Substitutions in a nanobody designed against trans-3-hydroxy-L-proline dehydratase

The target is trans-3-hydroxy-L-proline dehydratase (lhpH) from Colwellia psychrerythraea.

Target sequence: MTKNIAQAAVKFEQWQPKIEQESYLTINSLECHTGGEPLRIITSGFPVLKGNTILAKANDCKQNYDQLRRALMFEPRGHADMYGAIITDAERDDSHFGAVFIHNEGYSSMCGHAVIALTKTAVESGVVARTGDVTQVVIDVPCGQIYAMAYSHNNVVKHVSFQCVPSFVYAKDQQVEVDGIGMVQFDIAYGGAFYAYVQASSLGLSLVPEQQEKLIAYGRKIKQAIIPQFEINHPTTAELSFLYGVIFIDDSPNQDVHSRNVCIFADGELDRSPTGSGVSGRIALHHAKQQIVLNETITIESILASSFSVRAIETVCFAGFDAVIPEVTGDAYVCGKGQWFINAEDPLKYGFLLR

Starting nanobody (VHH), numbered sequentially along the chain: QVQLVESGGGLVQAGGSLRLSCAASEWDFTNWAMAWFRRAPGKEREFVAAISRTGGKTYYADSVKGRFTISRDHAKNTVSLQMNSLRPEDTAVYYCAIKYGSGMDSTPDQYHWWGQGTRVTVSA

Modelled complex:
Amino acid sequence: MTKNIAQAAVKFEQWQPKIEQESYLTINSLECHTGGEPLRIITSGFPVLKGNTILAKANDCKQNYDQLRRALMFEPRGHADMYGAIITDAERDDSHFGAVFIHNEGYSSMCGHAVIALTKTAVESGVVARTGDVTQVVIDVPCGQIYAMAYSHNNVVKHVSFQCVPSFVYAKDQQVEVDGIGMVQFDIAYGGAFYAYVQASSLGLSLVPEQQEKLIAYGRKIKQAIIPQFEINHPTTAELSFLYGVIFIDDSPNQDVHSRNVCIFADGELDRSPTGSGVSGRIALHHAKQQIVLNETITIESILASSFSVRAIETVCFAGFDAVIPEVTGDAYVCGKGQWFINAEDPLKYGFLLR
Amino acid sequence: QVQLVESGGGLVQAGGSLRLSCAASEWDFTNWAMAWFRRAPGKEREFVAAISRTGGKTYYADSVKGRFTISRDHAKNTVSLQMNSLRPEDTAVYYCAIKYGSGMDSTPDQYHWWGQGTRVTVSA
Repeated sequence: MTKNIAQAAVKFEQWQPKIEQESYLTINSLECHTGGEPLRIITSGFPVLKGNTILAKANDCKQNYDQLRRALMFEPRGHADMYGAIITDAERDDSHFGAVFIHNEGYSSMCGHAVIALTKTAVESGVVARTGDVTQVVIDVPCGQIYAMAYSHNNVVKHVSFQCVPSFVYAKDQQVEVDGIGMVQFDIAYGGAFYAYVQASSLGLSLVPEQQEKLIAYGRKIKQAIIPQFEINHPTTAELSFLYGVIFIDDSPNQDVHSRNVCIFADGELDRSPTGSGVSGRIALHHAKQQIVLNETITIESILASSFSVRAIETVCFAGFDAVIPEVTGDAYVCGKGQWFINAEDPLKYGFLLR
Repeated sequence: QVQLVESGGGLVQAGGSLRLSCAASEWDFTNWAMAWFRRAPGKEREFVAAISRTGGKTYYADSVKGRFTISRDHAKNTVSLQMNSLRPEDTAVYYCAIKYGSGMDSTPDQYHWWGQGTRVTVSA
């Protein structure tokens, strides 16, 4: 009985571009979120990116296909603060696959929420064969090689942990004058990307959804004030030498967690998750400040009260820095599949943002 | 990396026929136009035929119109070139190539990935 589905709906569902319409491109995706932060996993229809490294593939996308990034990240196919991953071949022989990370403003070197979603979906889709209740997934990303562990129960991945790249403090106890805000104190740390860490209460900020516009405005101003006054140099990879964002830190109203993070990255994008590379840099800061010991786990909330857990599992020396290896743990959910049409005749084909 | 593999080349007498095929395993080419080019000894690569990403449009060099037919099989990710009424001047290495996006092009620089080629020799 099809009474609950109109007969007309069958024909709407069957719509496809006609074979004669050369103007349509078709791109397919798997839609996920980690702690509320979206991940659009691009699975087919995107150009095959050139380059022997993931970073080179990201540069090929930026130079030759950035309009497709905009088409998939901006309205109406995407939205403000949209995030995605383009699946690629692995860069390294011992990796399972590679990923290029995209978002509204451009590209990122590391994305913890994406690693969590990619790891879950790689195991559940059979890209990586299960090896029991715990399956290792190895992903090449622009900042390096990520080792992730999928923890399954009844063939469903329940949690993902990953070891981040060596994470270290770049600068402590810095300050900058910011027009309209005043003197801002911050630390800079690297956990896959460079972030400036700022205590929200010192600026009268609350880490709640109602203040998202103020948080974005402050994050932009602080980032722009820091950039001309502080040289960011990645010790091994020049293309990673930039301040990616500002992370506001505060206490949480939930007494069962350590604290709250809100990351304003790129050009004013707000991470709905606690930010995996951000908590990785944060654990390096806490360790360097002797606020935690190795293998001590802390739980950090997002603006939505979703959470990641993080610990420093060992210390290493990385290019002259005293670094730690963080382990981040979180959950992801598959929330859809997409088939997207980009019509060359559409004057809005490459998207728009009104926020 | 994309790997394109041509097949079907060989030796044939003038007036004969050959069918070239090009396969691209493990890749979805829904959004890709496909083409054949050729290079005769001592000459530059020249355009032979192209087919749009949907298969709905084709374009041929004047020298092969009416004799060659390009086609594609979307399910198998293959492009074929049926070559009839072959002439000695058709002797060349034939290459398949693919281009992302809409439109076809006769310019080699517009094509993103290339096969290694298959040799066609047409004897008098």

All structures and outcomes described here are computed predictions, and none comes from an experiment.

The first mutant, W27I/W113E, is predicted to bind more weakly than the starting design, which serves as the initial baseline. In the binder's CDR1, I27 keeps the contact that W27 makes with target V48. In CDR3, W113 lies against target V48 and K50, whereas E113 trades that packing for a salt bridge to K50. Binder E26 also comes close to the like-charged target D89. An ion pair may be poor compensation for a broad aromatic surface, although the effects of the two substitutions cannot be separated.

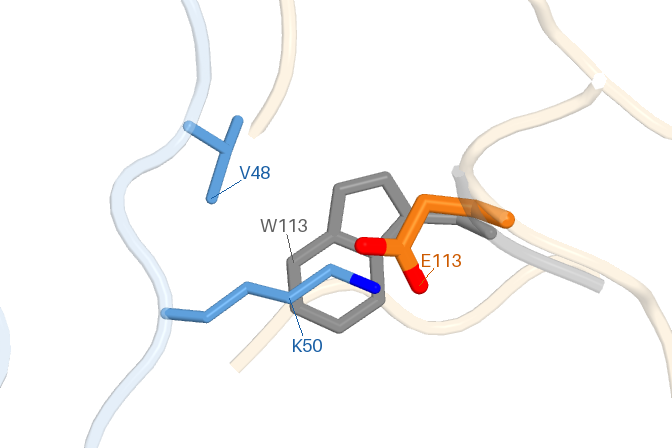
W113E is shown beside target V48 and K50, with the old side chain in gray, the new one in orange and target residues in blue. The close-ups each come from a single predicted structure, whose polar contacts are dashed; a bond that most other predictions lack is treated as absent in the text.

Modeling of W27F/N31Y against the target places it far below the baseline. Binder N31, in CDR1, normally touches target L25 and hydrogen bonds to the backbone of target T26 and G45, while binder W27 rests on target V48. The mutant has no reliable placement, so its new contacts cannot be interpreted. A bulky tyrosine plausibly cannot reproduce the bonds of the compact amide, but a contribution from W27F is not excluded.

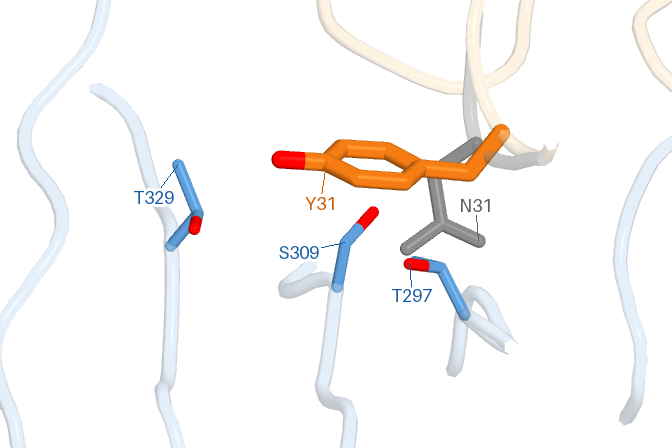
N31Y is shown with target T297, S309 and T329, with the previous binder superimposed on the new pose.

Relative to the baseline, W27Y/H112Y is expected to bind far worse. Binder H112, in CDR3, hydrogen bonds to target K50 through its main chain. Any side chain could in principle preserve that bond, and a tyrosine at position 27 could still cover target V48, yet the predicted complex becomes uncertain. The original contacts do not explain the loss, and the starting design remains the baseline.

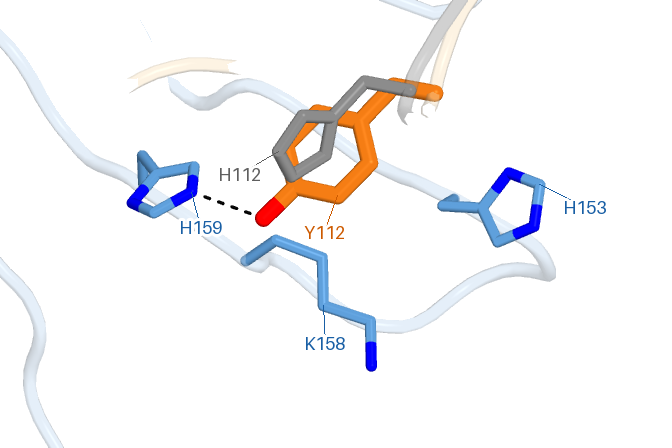
H112Y is shown with target H153, K158 and H159, with the previous binder overlaid on the new pose.

The next mutant modeled is W27Y/H112D, and it appears to enhance binding. Binder Y27 retains the packing against target V48 and also reaches target D89, which it both touches and hydrogen bonds. Its neighbor D28 gains contact with target S44 and a bond to the backbone of target G45. Binder D112 keeps the main-chain bond to target K50.

This mutant differs from the preceding one only at position 112, so aspartate is clearly preferred to tyrosine there in this background. A small acidic residue may suit the vicinity of a lysine, although no salt bridge is seen. The gain over the start belongs to the pair, and both substitutions are carried into the new baseline.

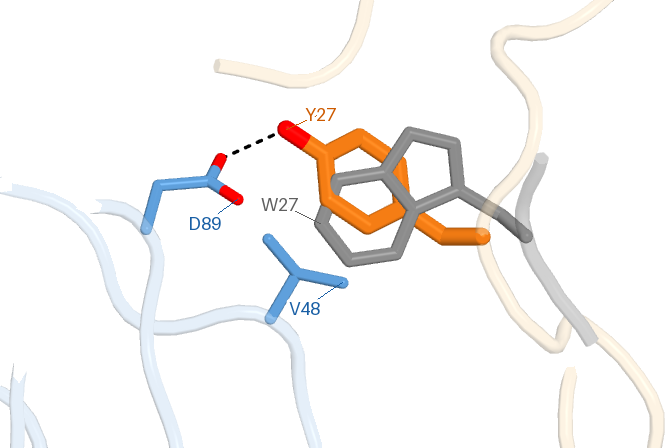
W27Y is shown with target V48 and D89.

With D112H/W113E in place, the nanobody is predicted to bind far worse than this baseline. The mutant restores histidine at the position whose main chain bonds to target K50 and removes the indole that leans on the same lysine. No dependable pose results. Both mutants containing W113E thus fare poorly, which suggests that the tryptophan matters, though neither isolates it.

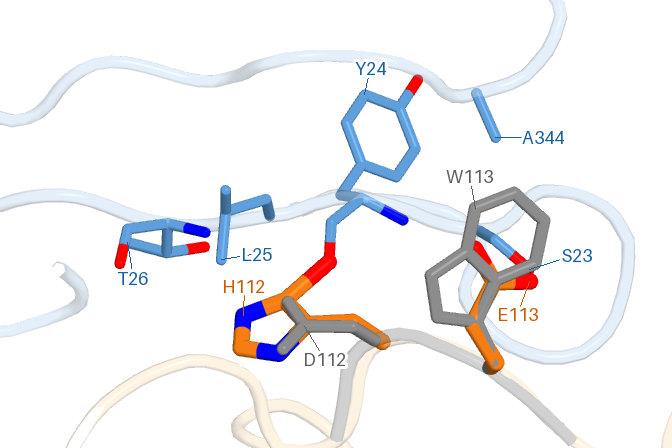
D112H/W113E is shown with target S23, Y24, L25, T26 and A344, with the previous binder superimposed on the new pose.

With Y100H installed, the nanobody is expected to be a far inferior binder. In the baseline, Y100 of CDR3 nestles against target G45, F46, P47, Y65 and L68 and hydrogen bonds to the G45 backbone. With histidine, the binder can no longer be positioned with confidence. The smaller, more polar ring probably cannot both fill this largely hydrophobic site and reach the backbone, and Y100 is retained.

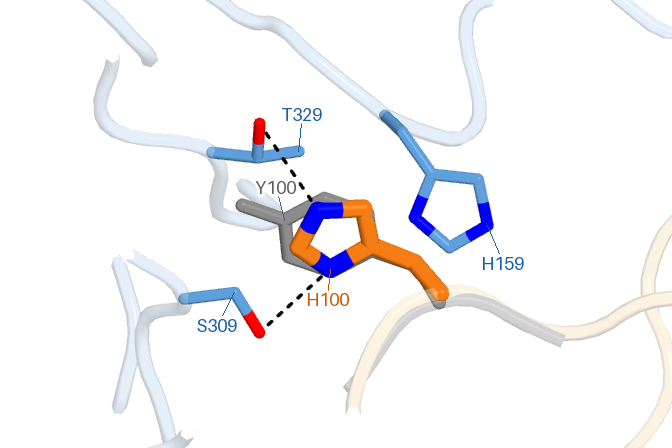
Y100H is shown with target H159, S309 and T329, with the previous binder overlaid on the new pose.

Y27T and the baseline are about equivalent in predicted binding. The short threonine only grazes target V48 and gives up the tyrosine's packing and hydrogen bond with target D89, which binder E26 again approaches. Binder D28 loses its contacts with target S44 and G45, and binder W32 loses target P47, while binder W113 regains target V48. The contacts do not readily explain why so much loss costs so little, but the result implies that the bond from Y27 is dispensable. The baseline keeps Y27.

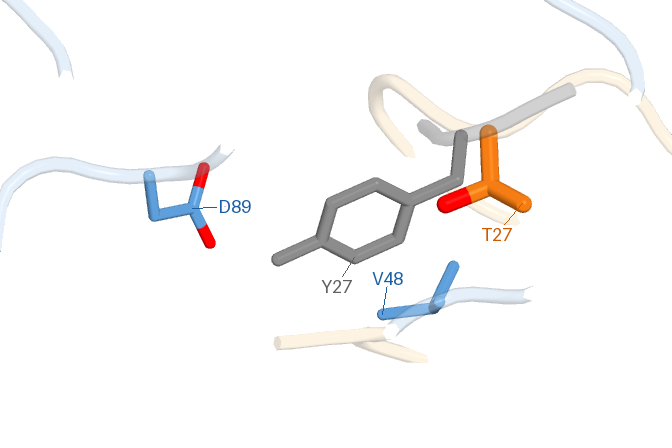
Y27T is shown with target V48 and D89.

The computed ranking places S102W far above the baseline. Binder S102, in CDR3, only brushes target E22, L25 and A344. Tryptophan spreads across target S23, L25, I342, A344, K349 and Y350 and hydrogen bonds to the S23 backbone, joining segments from near both ends of the target chain. Elsewhere, binder D28 moves its hydrogen bond from target G45 to S44, binder W113 picks up target V48, and binder T54 stops packing against target I19. The likely source of the gain is burial of a nonpolar patch that the small, polar serine leaves mostly uncovered. S102W joins the baseline.

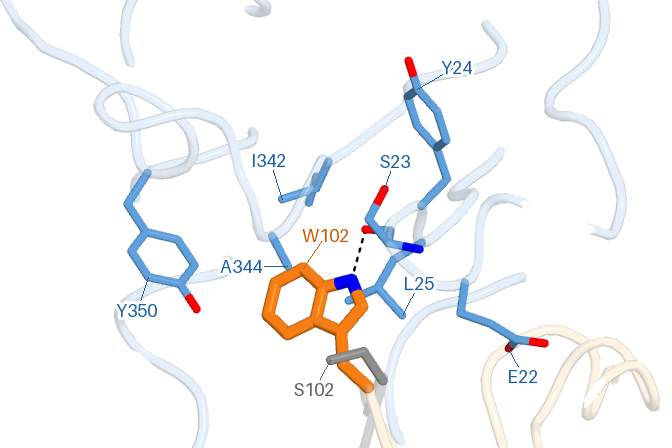
S102W is shown with target E22, S23, Y24, L25, I342, A344 and Y350.

Relative to this baseline, W32K is predicted to bind worse. Binder W32, in CDR1, rests against target P47, a common pairing of an aromatic ring with proline. Lysine makes only glancing contact with target F46 and V48. Binder D28 loses its hold on target S44, and binder Q1 exchanges its bond to target D89 for one to the backbone of target G51. New packing of binder T30 and R53 against target G45 and L25, respectively, apparently does not make up for replacing the ring with a flexible, charged chain.

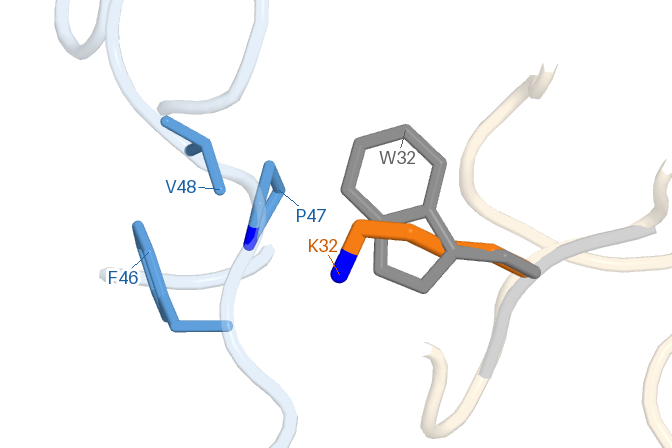
W32K is shown with target F46, P47 and V48.

When W32I is modeled, it appears to impair binding. Isoleucine loses the contact with target P47 and finds no stable partner, and binder Y27 no longer packs against target V48. Binder D28 shifts its bond from target S44 to G45, while binder T30 and Y100 add contacts with target G45 and L25, respectively. Hydrophobicity alone therefore seems insufficient at position 32, perhaps because a short, branched side chain lacks the reach and flat face of a ring. The baseline is unchanged.

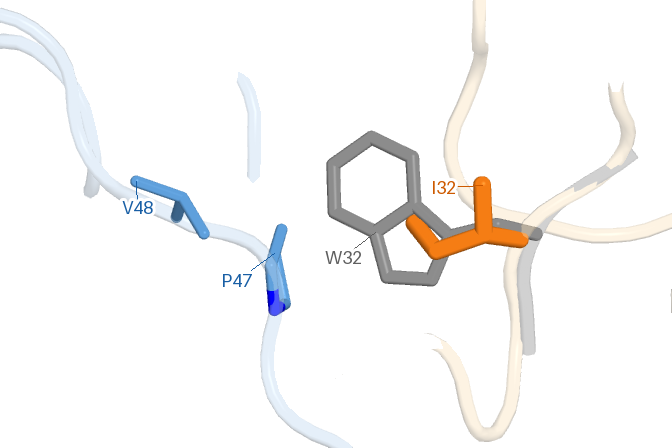
W32I is shown with target P47 and V48.

With W32Y in place, the prediction is for better binding than the baseline. Tyrosine also gives up the packing against target P47, but it forms a hydrogen bond to the backbone of target V48. Binder D28 again switches from target S44 to G45 as its bonding partner, a shift that also accompanies W32I and so is unlikely to explain the gain. Among the residues tried at position 32, tyrosine seems best able to hold a polar group rigidly within reach of the target main chain. W32Y is carried forward.

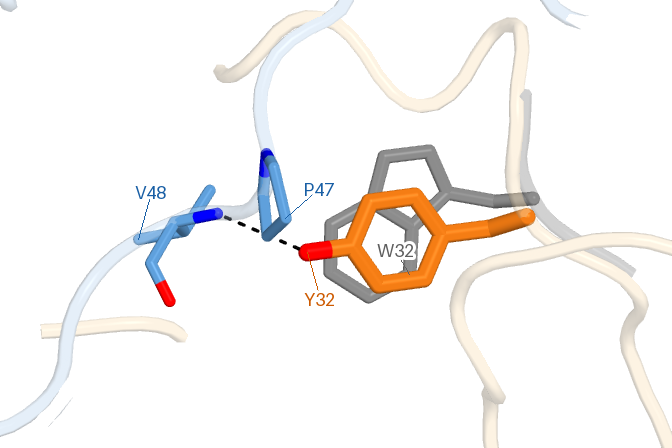
W32Y is shown with target P47 and V48.

With S52H installed, the nanobody is expected to be an inferior binder. In the baseline, S52 and T54 of CDR2 both hydrogen bond to target E22. Histidine touches E22 without bonding to it, and T54 loses both its bond and its packing there. Binder R53 also moves its packing from target Y24 to L25. Binder K57 gains a salt bridge to E22 and binder Q1 a hydrogen bond to target N52, but these do not restore the ranking. The larger ring probably disrupts a close arrangement of two small hydroxyl groups around the carboxylate, and S52 stays.

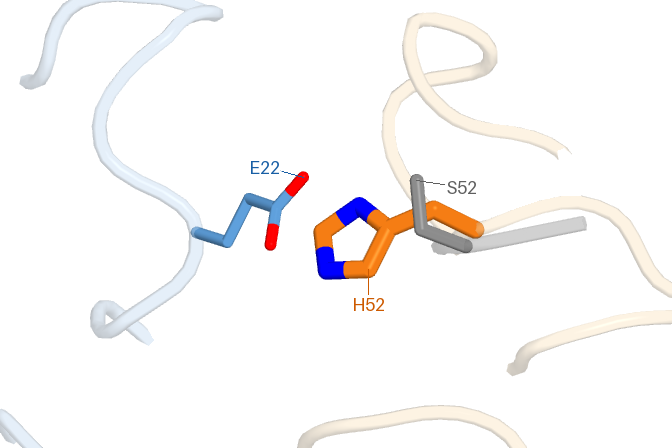
S52H is shown with target E22.

Against the baseline, W113I is far weaker in predicted binding. Binder W113 covers target V48 and K50, and with isoleucine no trustworthy pose is obtained. This single substitution isolates a position previously changed only in pairs. Together with the glutamate mutants, it suggests that the site needs the breadth of the indole, which can span both a valine and the aliphatic stem of a lysine. Neither an opposite charge nor a smaller hydrophobic group appears to replace it.

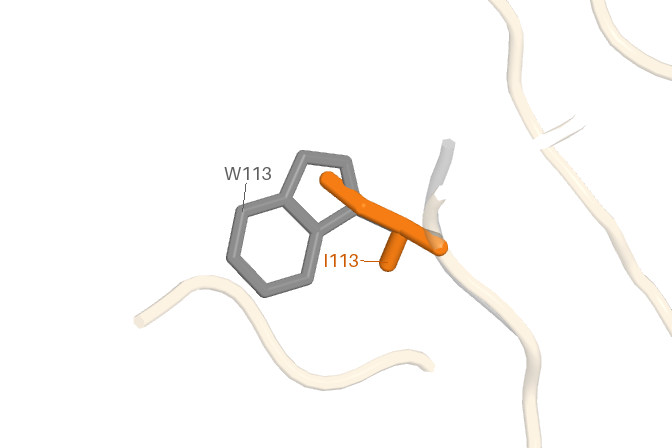
W113I is shown with the previous binder superimposed on the new pose, where no target residue is near enough to be drawn.

Modeling of W102V places it about level with the baseline. Binder W102 contacts target S23, L25, I342, N343, A344, K349 and Y350 and bonds to the S23 backbone. Valine keeps only the packing against S23, L25 and A344. The advantage over serine therefore probably comes mainly from firm nonpolar contact with this central patch, with the indole's longer reach and hydrogen bond adding little. W102 is retained.

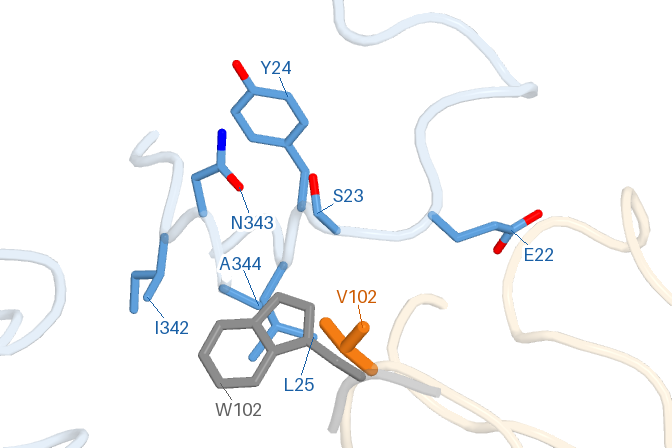
W102V is shown with target E22, S23, Y24, L25, I342, N343 and A344.

The best design overall is W27Y/W32Y/S102W/H112D, which ranks far above the start and has a confidently predicted interface.

Final sequence: QVQLVESGGGLVQAGGSLRLSCAASEYDFTNYAMAWFRRAPGKEREFVAAISRTGGKTYYADSVKGRFTISRDHAKNTVSLQMNSLRPEDTAVYYCAIKYGWGMDSTPDQYDWWGQGTRVTVSA

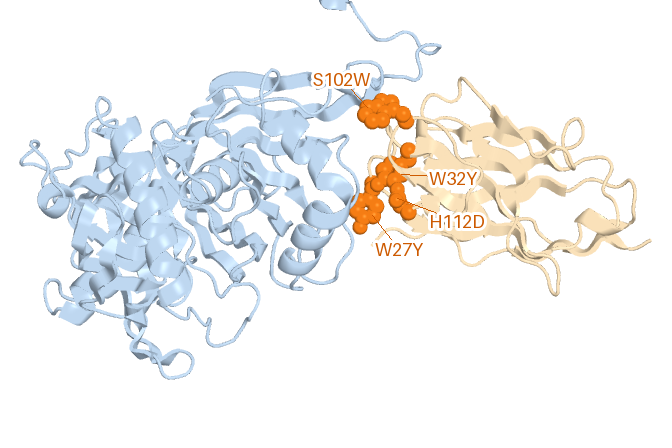
The whole final complex is shown with the target in pale blue, the binder in pale orange and the side chains that differ from the start as orange spheres.

The predictions favor a binder whose CDR3 covers the target's nonpolar surfaces. This calls for tyrosine at position 100 against target F46, P47 and L68, tryptophan at 113 across target V48 and K50, and a hydrophobic residue at 102 on target L25 and A344, where valine serves about as well as tryptophan. Aspartate is favored over tyrosine at binder position 112. Around these anchors, the favored design places hydrogen bonds from binder Y32 to the backbone of target V48, from binder N31 to the backbone of target T26 and G45, and from the small hydroxyl residues S52 and T54 to target E22. The case for N31 rests on a double mutant, and binder position 27 is comparatively tolerant, accepting tyrosine or threonine. The predictions argue against histidine at binder positions 52 or 100, lysine or isoleucine at 32, serine at 102, and giving up W113 for either a smaller hydrophobic side chain or a salt bridge.